The target is a GYD domain-containing protein: MTTYVLLLNWTELGIRNVRESPKRLDAARRQLEEMGGSFKDFYLTMGEHDMVAICEAPDDAVAARFAITLGMNGNVRTRTLKAFPEAAYRELIGTL

The starting antibody Fv, numbered sequentially along its heavy (H:) and light (L:) chains, is: VH: EVQLVESGGGLVQPGGSLRLSCAASGFTYENPEDHWVRQAPGKGLEWVASISVSLGYISYADSVKGRFTISADTSKNTAYLQMNSLRAEDTAVYYCAREDDPDLDSMYVLDYWGQGTLVTVSS VL: DIQMTQSPSSLSASVGDRVTITCRASQSIANYLAWYQQKPGKAPKLLIYSASKLQSGVPSRFSGSRSGTDFTLTISSLQPEDFATYYCQQGYSLPLTFGQGTKVEIK

Backbone model:
């Protein structure tokens, strides 16, 4: 399982219908589970991004497919970061 | 006048298949959310599956996951429930219900219901 | 999954009585609770959404309220046509879940 950070912004369409956003989250959570992944955390955020999600997926192809699937309805724009949880970060740094 | 009409119920043997249809008419909201809810004889209501084409979700109850498939044809304003590998415990009246409230001050609410179609799974 | 515990399972009352049905959620669901009425041989009908908002065409003798995770449907003056089974339903998240129902019988 690989960890990803999704930085999300509503499009114009997404914010116009923002009351549906919790249902879109439920849909996204279920879709990722069906692809073999899971949501770890989700936040409504203030600042440059509207939402942040911490997700796990089996590999980069699944993470990419999920991010594309999220965008296809036109409600959000995503930026995806491949992430190393703290233990993996400590191991990586320890090899320098 | 808005209307939901289920069809496709009947008697089937265990392991068999049925396809239910829910034809909608009179609705003006273009982004409906369709649900299937079943009721075994003398029992309460049990949610089965949901679909929204506009929101991009499909979801199933654990009891039917892998056996049932929900779909929608928006050009025909019709939702479908394909039921495979049927079991005796799937015997119920199956209702389609629609979430078609543009108010958006509620989340999952079932505004409109069809009359139901009976599915009997019996040897 | 969010469990909805509905009580009582049945009750008998006279025309004109005040009837109260309760539903408790296993976790916070905010105001995302609906009440349905089902008469024998008929489909359910939405009465109350968002815990306390009356659906169009529903008589004003029906009302809903919330206290934390406890929800109440009240019929202020029971009428003969109110003989039915009542269900609560959480609409907070999938999977959707219903209470087990309350059968209201008129004496």
């Amino acid at each position: 399982m690989t960890t990803y950070v999704l930085l999300l912004n509503w499009t114009e369409l997404g914010i116009r219908n923002v009351r549906e956003s919790p249902k879109r989250l439920d849909a996204a959570r279920r879709q990722l589970e069906e692809m073999g992944g899971s949501f770890k955390d989700f936040y409504l955020t203030m600042g440059e991004h509207d939402m942040v999600a911490i997700c796990e997926a089996p590999d980069d192809a699944v993470a990419a497919r999920f991010a594309i699937t999220l965008g296809m309805n036109g409600n959000v724009r995503t930026r995806t970061l491949k992430a190393f949880p703290e233990a993996a970060y400590r191991e990586l740094i320890g090899t320098l | 006048e808005v209307q939901l009409v289920e069809s496709g119920g009947g008697l089937v043997q265990p392991g068999g298949s049925l396809r239910l249809s829910c034809a909608a008419s009179g609705f003006t909201y273009e982004n409906p959310e369709d649900h299937w809810v079943r009721q075994a004889p003398g029992k309460g209501l049990e949610w089965v599956a949901s679909i929204s084409v506009s929101l991009g979700y499909i979801s199933y109850a654990d009891s039917v996951k892998g056996r049932f498939t929900i779909s929608a044809d928006t050009s025909k304003n019709t939702a479908y429930l394909q039921m495979n590998s049927l079991r005796a415990e799937d015997t119920a009246v199956y209702y389609c219900a629609r979430e078609d409230d543009p108010d958006l001050d509620s989340m999952y609410v079932l505004d409109y219901w069809g009359q139901g179609t009976l599915v009997t799974v019996s040897s | 999954d969010i469990q909805m515990t509905q009580s009582p399972s049945s009750l008998s009352a006279s025309v004109g009585d005040r009837v109260t049905i309760t539903c408790r959620a296993s976790q916070s669901i905010a105001n995302y609770l609906a009440w349905y009425q089902q008469k024998p041989g008929k489909a359910p009908k939405l009465l109350i959404y968002s815990a306390s908002k009356l659906q169009s065409g529903v008589p004003s003798r029906f009302s809903g309220s919330r206290s934390g995770t406890d929800f109440t449907l009240t019929i202020s003056s029971l009428q003969p046509e109110d003989f039915a089974t009542y269900y609560c339903q959480q609409g907070y998240s999938l999977p959707l879940t219903f209470g087990q129902g309350t059968k209201v019988e008129i004496k």

All structures and binding effects here are computed rather than measured, and they may be mistaken.

## Step 1: CDR-H2 and CDR-H3

H:Leu55→Trp/H:Glu99→Gly/H:Leu104→Ile/H:Ser106→Val gives a predicted loss against the starting design. The substitutions add an aromatic ring to CDR-H2 and make CDR-H3 less polar. Neither design settles reliably on the target, so contacts cannot explain the difference.

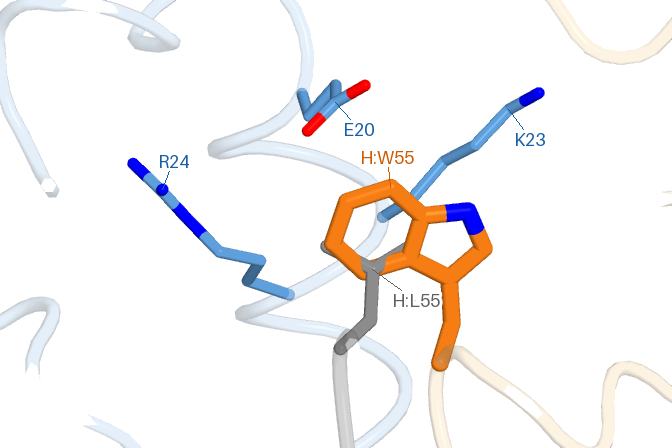
H:Leu55→Trp with target Glu20, Lys23 and Arg24; in the close-ups, old side chains are gray, new ones orange and target residues blue. Throughout, dashed lines are the polar contacts of just the one model drawn; some don't hold up in repeat predictions, and the text doesn't count them.

## Step 2: CDR-H2 and CDR-L3

With H:Tyr57→Val/L:Ser93→Tyr/L:Leu94→Lys, predicted binding is reduced. CDR-H2 gives up a ring while CDR-L3 gains a ring and a positive charge, but the placement remains too uncertain to interpret.

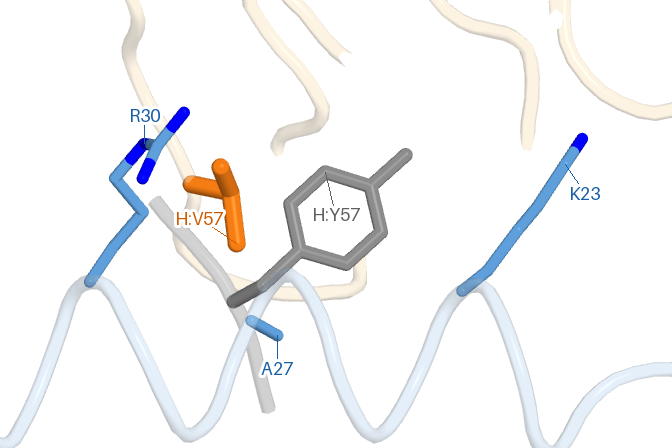
H:Tyr57→Val with target Lys23, Ala27 and Arg30.

## Step 3: Aliphatic and small side chains

H:Leu55→Ile/H:Gly56→Ser/H:Ser59→Thr/L:Ser93→Leu is inferior to the start by the score. Modest changes of shape in CDR-H2, together with a more hydrophobic CDR-L3, yield no well-defined complex.

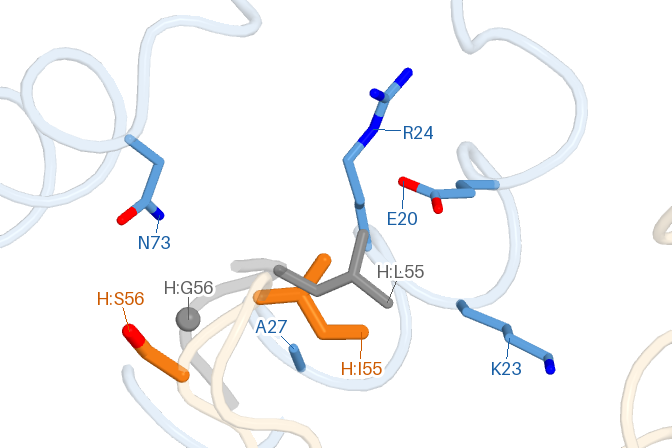
H:Leu55→Ile/H:Gly56→Ser with target Glu20, Lys23, Arg24, Ala27 and Asn73.

## Step 4: Two tryptophans

H:Tyr57→Trp/H:Ser59→Gly/H:Tyr108→Trp brings a predicted loss. The rings in CDR-H2 and CDR-H3 grow and H:59 loses its side chain, with no dependable binding mode emerging.

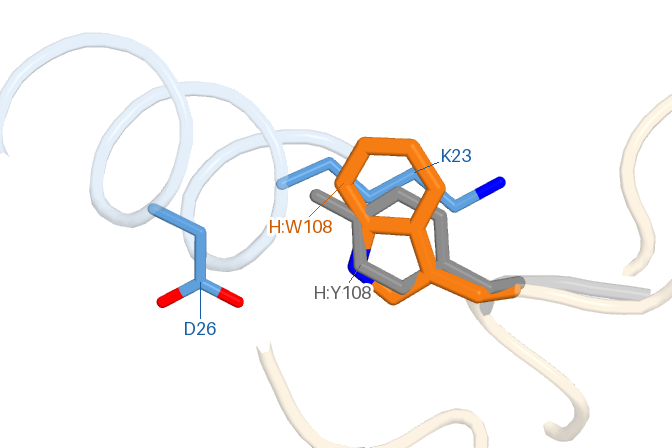
H:Tyr108→Trp with target Lys23 and Asp26.

## Step 5: Heavy-chain loops

Predicted binding is reduced by H:Ile58→Leu/H:Ser106→Gly/H:Tyr108→Trp. Here the larger CDR-H3 ring comes with a glycine that could loosen the loop, but the antibody's position is still unresolved.

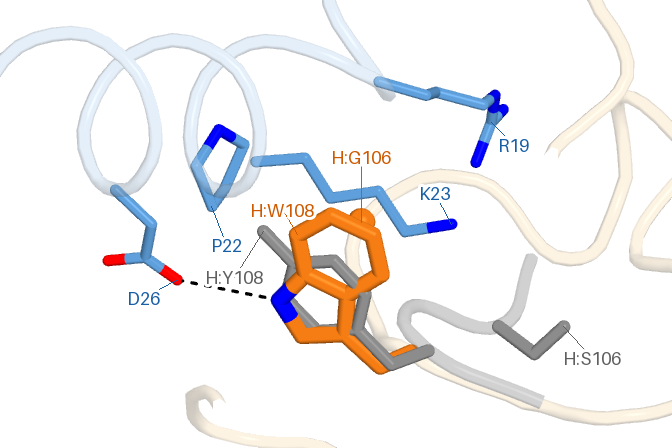
H:Ser106→Gly/H:Tyr108→Trp with target Arg19, Pro22, Lys23 and Asp26.

## Step 6: A ring and two basic residues

H:Leu55→Trp/L:Ser93→Arg/L:Leu94→Lys is inferior by the score. With extra bulk in CDR-H2 and a more positive CDR-L3, there are again no trustworthy contacts to read. The start remains the best design so far.

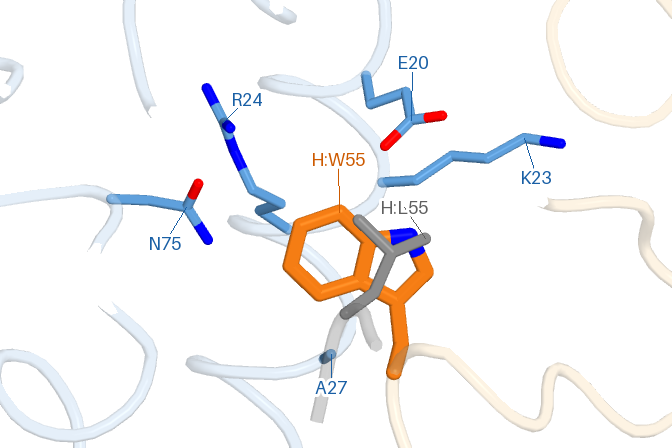
H:Leu55→Trp with target Glu20, Lys23, Arg24, Ala27 and Asn75.

## Step 7: Four loops

H:Glu33→Asp/H:Ser59→Phe/H:Met107→Leu/L:Leu94→Asp gives a predicted gain, and all four substitutions are carried forward. The antibody now takes a defined position on a helical, largely basic surface of the target.

In CDR-H1, H:Asp33 forms a salt bridge with target Lys23, while H:Leu107 in CDR-H3 lies against Pro22 and Lys23. Further along the helix, H:Phe59 rests on Arg30 and L:Asp94 forms a salt bridge with it, at the price of sitting against the like-charged Asp26.

Lysine and arginine offer a greasy stalk as well as a charged tip, and each basic residue here receives both a hydrophobic partner and a carboxylate. That pairing plausibly anchors the complex, though no single substitution can take the credit.

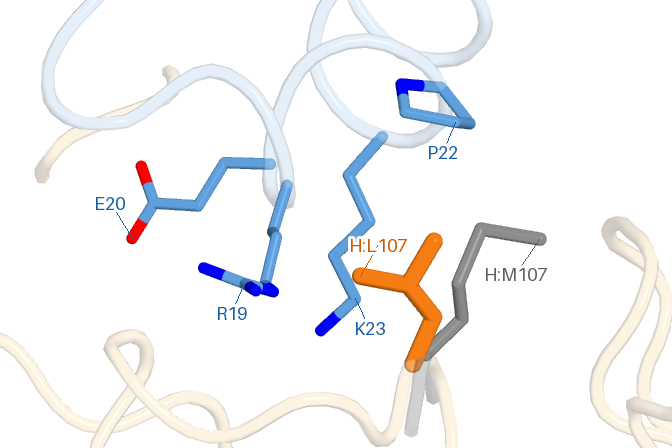
H:Met107→Leu with target Arg19, Glu20, Pro22 and Lys23.

## Step 8: Positions H:55, H:56 and L:93

The modelled interface improves with H:Leu55→Ile/H:Gly56→Asn/L:Ser93→Arg, making this the best design so far. Leucine at H:55 met only target Lys23, whereas isoleucine also reaches Arg24. H:Gly56 had no lasting partner, but asparagine makes a backbone hydrogen bond to Gln31 and a hydrogen bond to Asn73. Elsewhere, H:Tyr108 settles against Asp26.

L:Arg93 trades serine's glancing contact with Asp26 for a place near Arg29, a potential repulsion, so the heavy chain offers the likelier explanation. H:Ile55 and L:Arg93 each appeared in an earlier losing combination, a reminder that a group's result says little about one member.

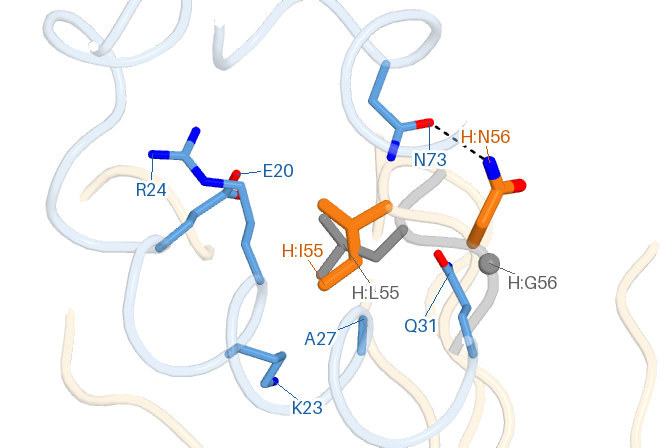
H:Leu55→Ile/H:Gly56→Asn with target Glu20, Lys23, Arg24, Ala27, Gln31 and Asn73.

## Step 9: Charges in the third loops

H:Tyr108→Asp/L:Arg93→Lys/L:Asp94→Gln produces a large predicted loss, and the complex is no longer well defined. H:Tyr108 had covered target Lys23 and Asp26 and hydrogen-bonded to the latter; aspartate removes the ring and would bring a negative charge toward Asp26. Glutamine at L:94 cannot keep the salt bridge to Arg30. Either seems more damaging than the charge-preserving swap at L:93.

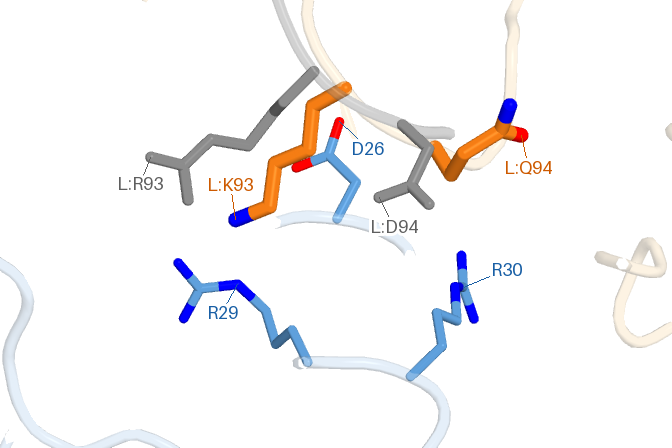
L:Arg93→Lys/L:Asp94→Gln with target Asp26, Arg29 and Arg30.

## Step 10: Positions H:59, H:102 and L:94

With H:Phe59→Met/H:Pro102→Val/L:Asp94→Asn, the modelled interface deteriorates sharply. Methionine still lies against target Arg30, but H:Val102 only grazes Arg19, where proline rested on Glu20. L:Asn94 keeps the packing and backbone hydrogen bond with Asp26 and relieves the repulsion there, yet forfeits the Arg30 salt bridge.

H:Asn56 also loses its hydrogen bonds, and framework H:Lys65 comes close to the like-charged Arg30. Taken with step 9, this suggests that the charge at L:94 is worth its awkward neighbour.

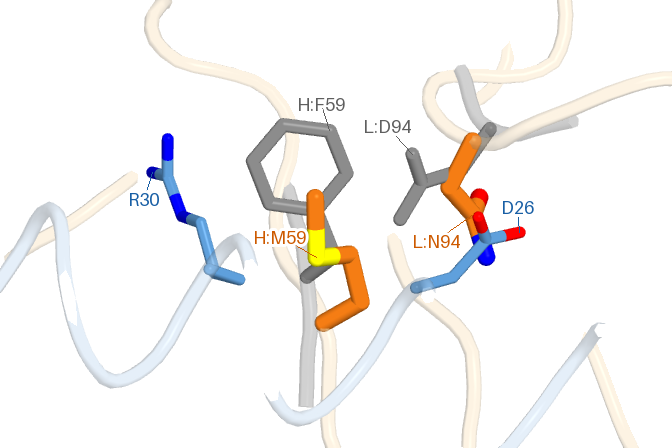
H:Phe59→Met/L:Asp94→Asn with target Asp26 and Arg30.

## Step 11: An asparagine and two prolines

Predicted binding is reduced with H:Asn56→Phe/H:Pro102→Thr/L:Pro95→Thr. Phenylalanine gives up the hydrogen bonds to target Gln31 and Asn73 without finding a new partner, and H:Thr102 loses the Glu20 contact. L:Thr95 just brushes Arg30, as proline did.

Although H:Leu104 picks up Arg19, H:Ile55 leaves Arg24, and both H:Tyr57 and H:Tyr108 lose their packing on Asp26. Replacing the prolines may have relaxed loop shapes that supported these contacts.

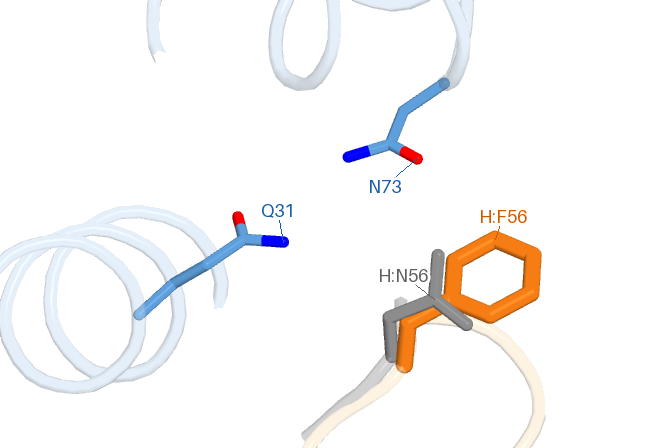
H:Asn56→Phe with target Gln31 and Asn73.

## Step 12: Positions H:53, H:58 and H:105

H:Val53→Leu/H:Ile58→Thr/H:Asp105→Gly brings a large predicted gain and becomes the best design so far. The substituted residues hardly explain it directly: H:53 and H:58 make no persistent target contact before or after, and H:105 goes from none to a light touch on Arg19.

Their neighbours do shift. H:Ile55 adds target Glu20, and H:Tyr57 moves from Asp26 onto Arg30 and Gln31, which suggests that CDR-H2 has reseated along the helix. H:Asn56 loses both hydrogen bonds, so these are apparently dispensable in the new arrangement.

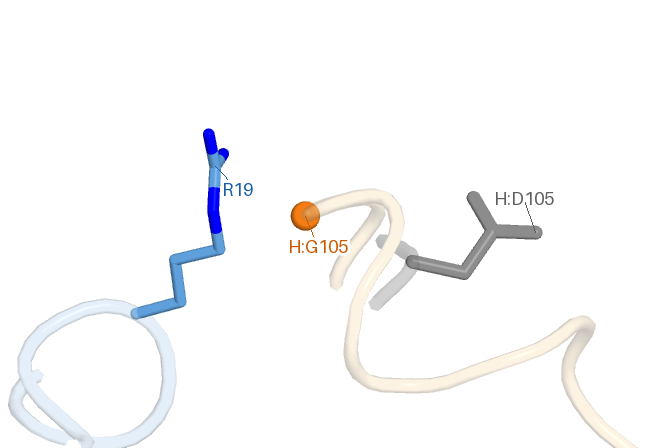
H:Asp105→Gly with target Arg19.

## Step 13: Three starting residues

H:Ile55→Leu/H:Phe59→Ser/L:Arg93→Ser is far inferior to the step 12 design by the score. Isoleucine spanned target Glu20, Lys23 and Arg24, while leucine holds only Lys23. Phenylalanine covered Asp26, Ala27 and Arg30, while serine scarcely reaches Arg30. H:Tyr57 slips from Gln31 back to Asp26, framework H:Tyr60 loses a backbone hydrogen bond to Arg30, and L:Asp94 again comes near the charge of Asp26.

L:Ser93 removes the positive charge beside Arg29, and H:Asn56 regains its bond to Gln31, but these evidently do not offset the lost packing.

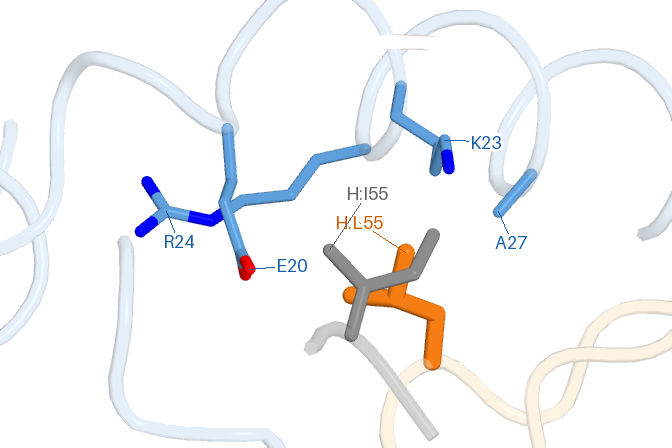
H:Ile55→Leu with target Glu20, Lys23, Arg24 and Ala27.

## Step 14: An isoleucine and two tyrosines

Predicted binding is greatly reduced by H:Ile55→Leu/H:Tyr57→Trp/H:Tyr108→Val, and the antibody can no longer be placed reliably. H:Tyr57 had lain across target Ala27, Arg30 and Gln31, where tryptophan may fit poorly. Valine at H:108 lacks both the ring that covered Lys23 and Asp26 and the hydroxyl for hydrogen bonding. Leucine at H:55 allowed a defined complex in steps 7 and 13, so suspicion falls mainly on the tyrosine replacements.

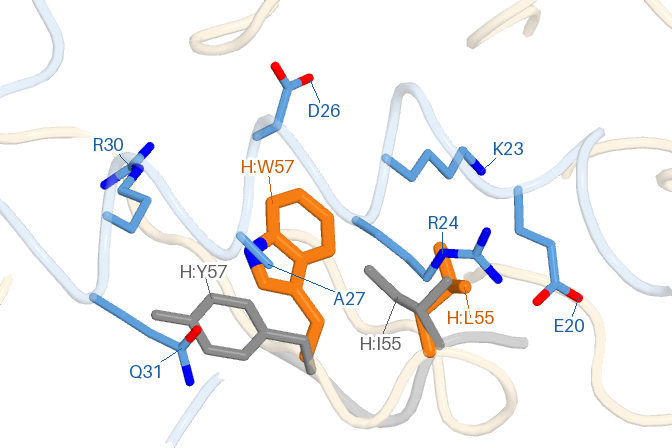
H:Ile55→Leu/H:Tyr57→Trp, laid onto the earlier design's pose, with target Glu20, Lys23, Arg24, Asp26, Ala27, Arg30 and Gln31.

## Step 15: Positions H:59, H:99 and H:107

H:Phe59→Leu/H:Glu99→Pro/H:Leu107→Asp gives a large predicted loss. H:Leu59 keeps target Arg30 but misses Asp26 and Ala27. Proline removes the salt bridge from H:Glu99 to Lys23, and H:Asp107 finds no stable partner where leucine covered Pro22 and Lys23. An acid near a lysine apparently does not replace well-placed packing.

H:Tyr57 also leaves Gln31, and H:Tyr60 loses its Arg30 bond. The gains do not compensate: H:Ser52 and H:Ser54 hydrogen-bond to Lys23 and Glu20 respectively, H:Asp103 meets Arg19, and H:Lys65 is no longer close to Arg30.

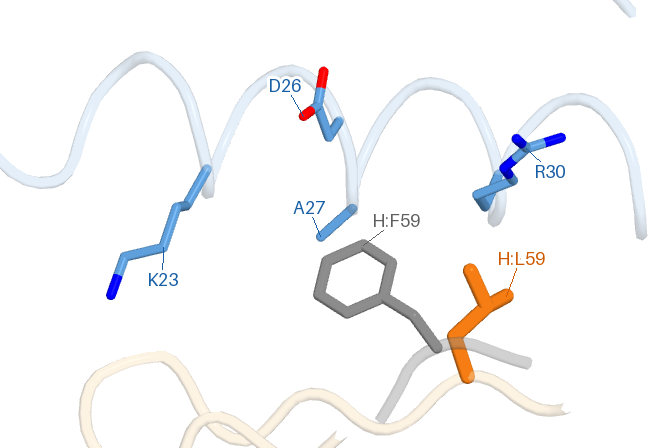
H:Phe59→Leu with target Lys23, Asp26, Ala27 and Arg30.

## What the target wants

The best design overall comes from step 12 and carries the substitutions of steps 7, 8 and 12. Its modelled interface is well defined, and its predicted binding is greatly improved over the start.

Its sequence is: VH: EVQLVESGGGLVQPGGSLRLSCAASGFTYENPDDHWVRQAPGKGLEWVASISLSINYTFYADSVKGRFTISADTSKNTAYLQMNSLRAEDTAVYYCAREDDPDLGSLYVLDYWGQGTLVTVSS VL: DIQMTQSPSSLSASVGDRVTITCRASQSIANYLAWYQQKPGKAPKLLIYSASKLQSGVPSRFSGSRSGTDFTLTISSLQPEDFATYYCQQGYRDPLTFGQGTKVEIK

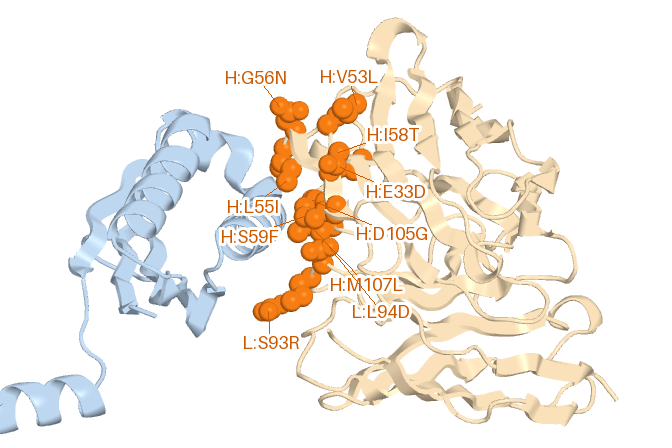
The whole final complex, with the target pale blue, the binder pale orange and side chains that differ from the start as orange spheres.

The predictions favor a binder that gives target Lys23 and Arg30 both negative charge and close packing. For Lys23, that means carboxylates at H:33 and H:99, with isoleucine at H:55, leucine at H:107 and tyrosine at H:108, which also hydrogen-bonds to Asp26. For Arg30, it means aspartate at L:94, tyrosine at H:57 and phenylalanine at H:59, supported by the H:Tyr60 backbone hydrogen bond. H:Leu53, H:Thr58 and H:Gly105 are favored as a set, probably for indirect effects on the loops.

The predictions disfavor combinations that remove the acids at H:99 or L:94, replace the rings at H:59 or H:108 with non-aromatic residues, put an acid at H:107, or replace H:Pro102. L:Arg93 near target Arg29 and H:Lys65 near Arg30 appear tolerated, with no evidence that they help. Every substitution was tested alongside others, so these individual preferences remain inferences.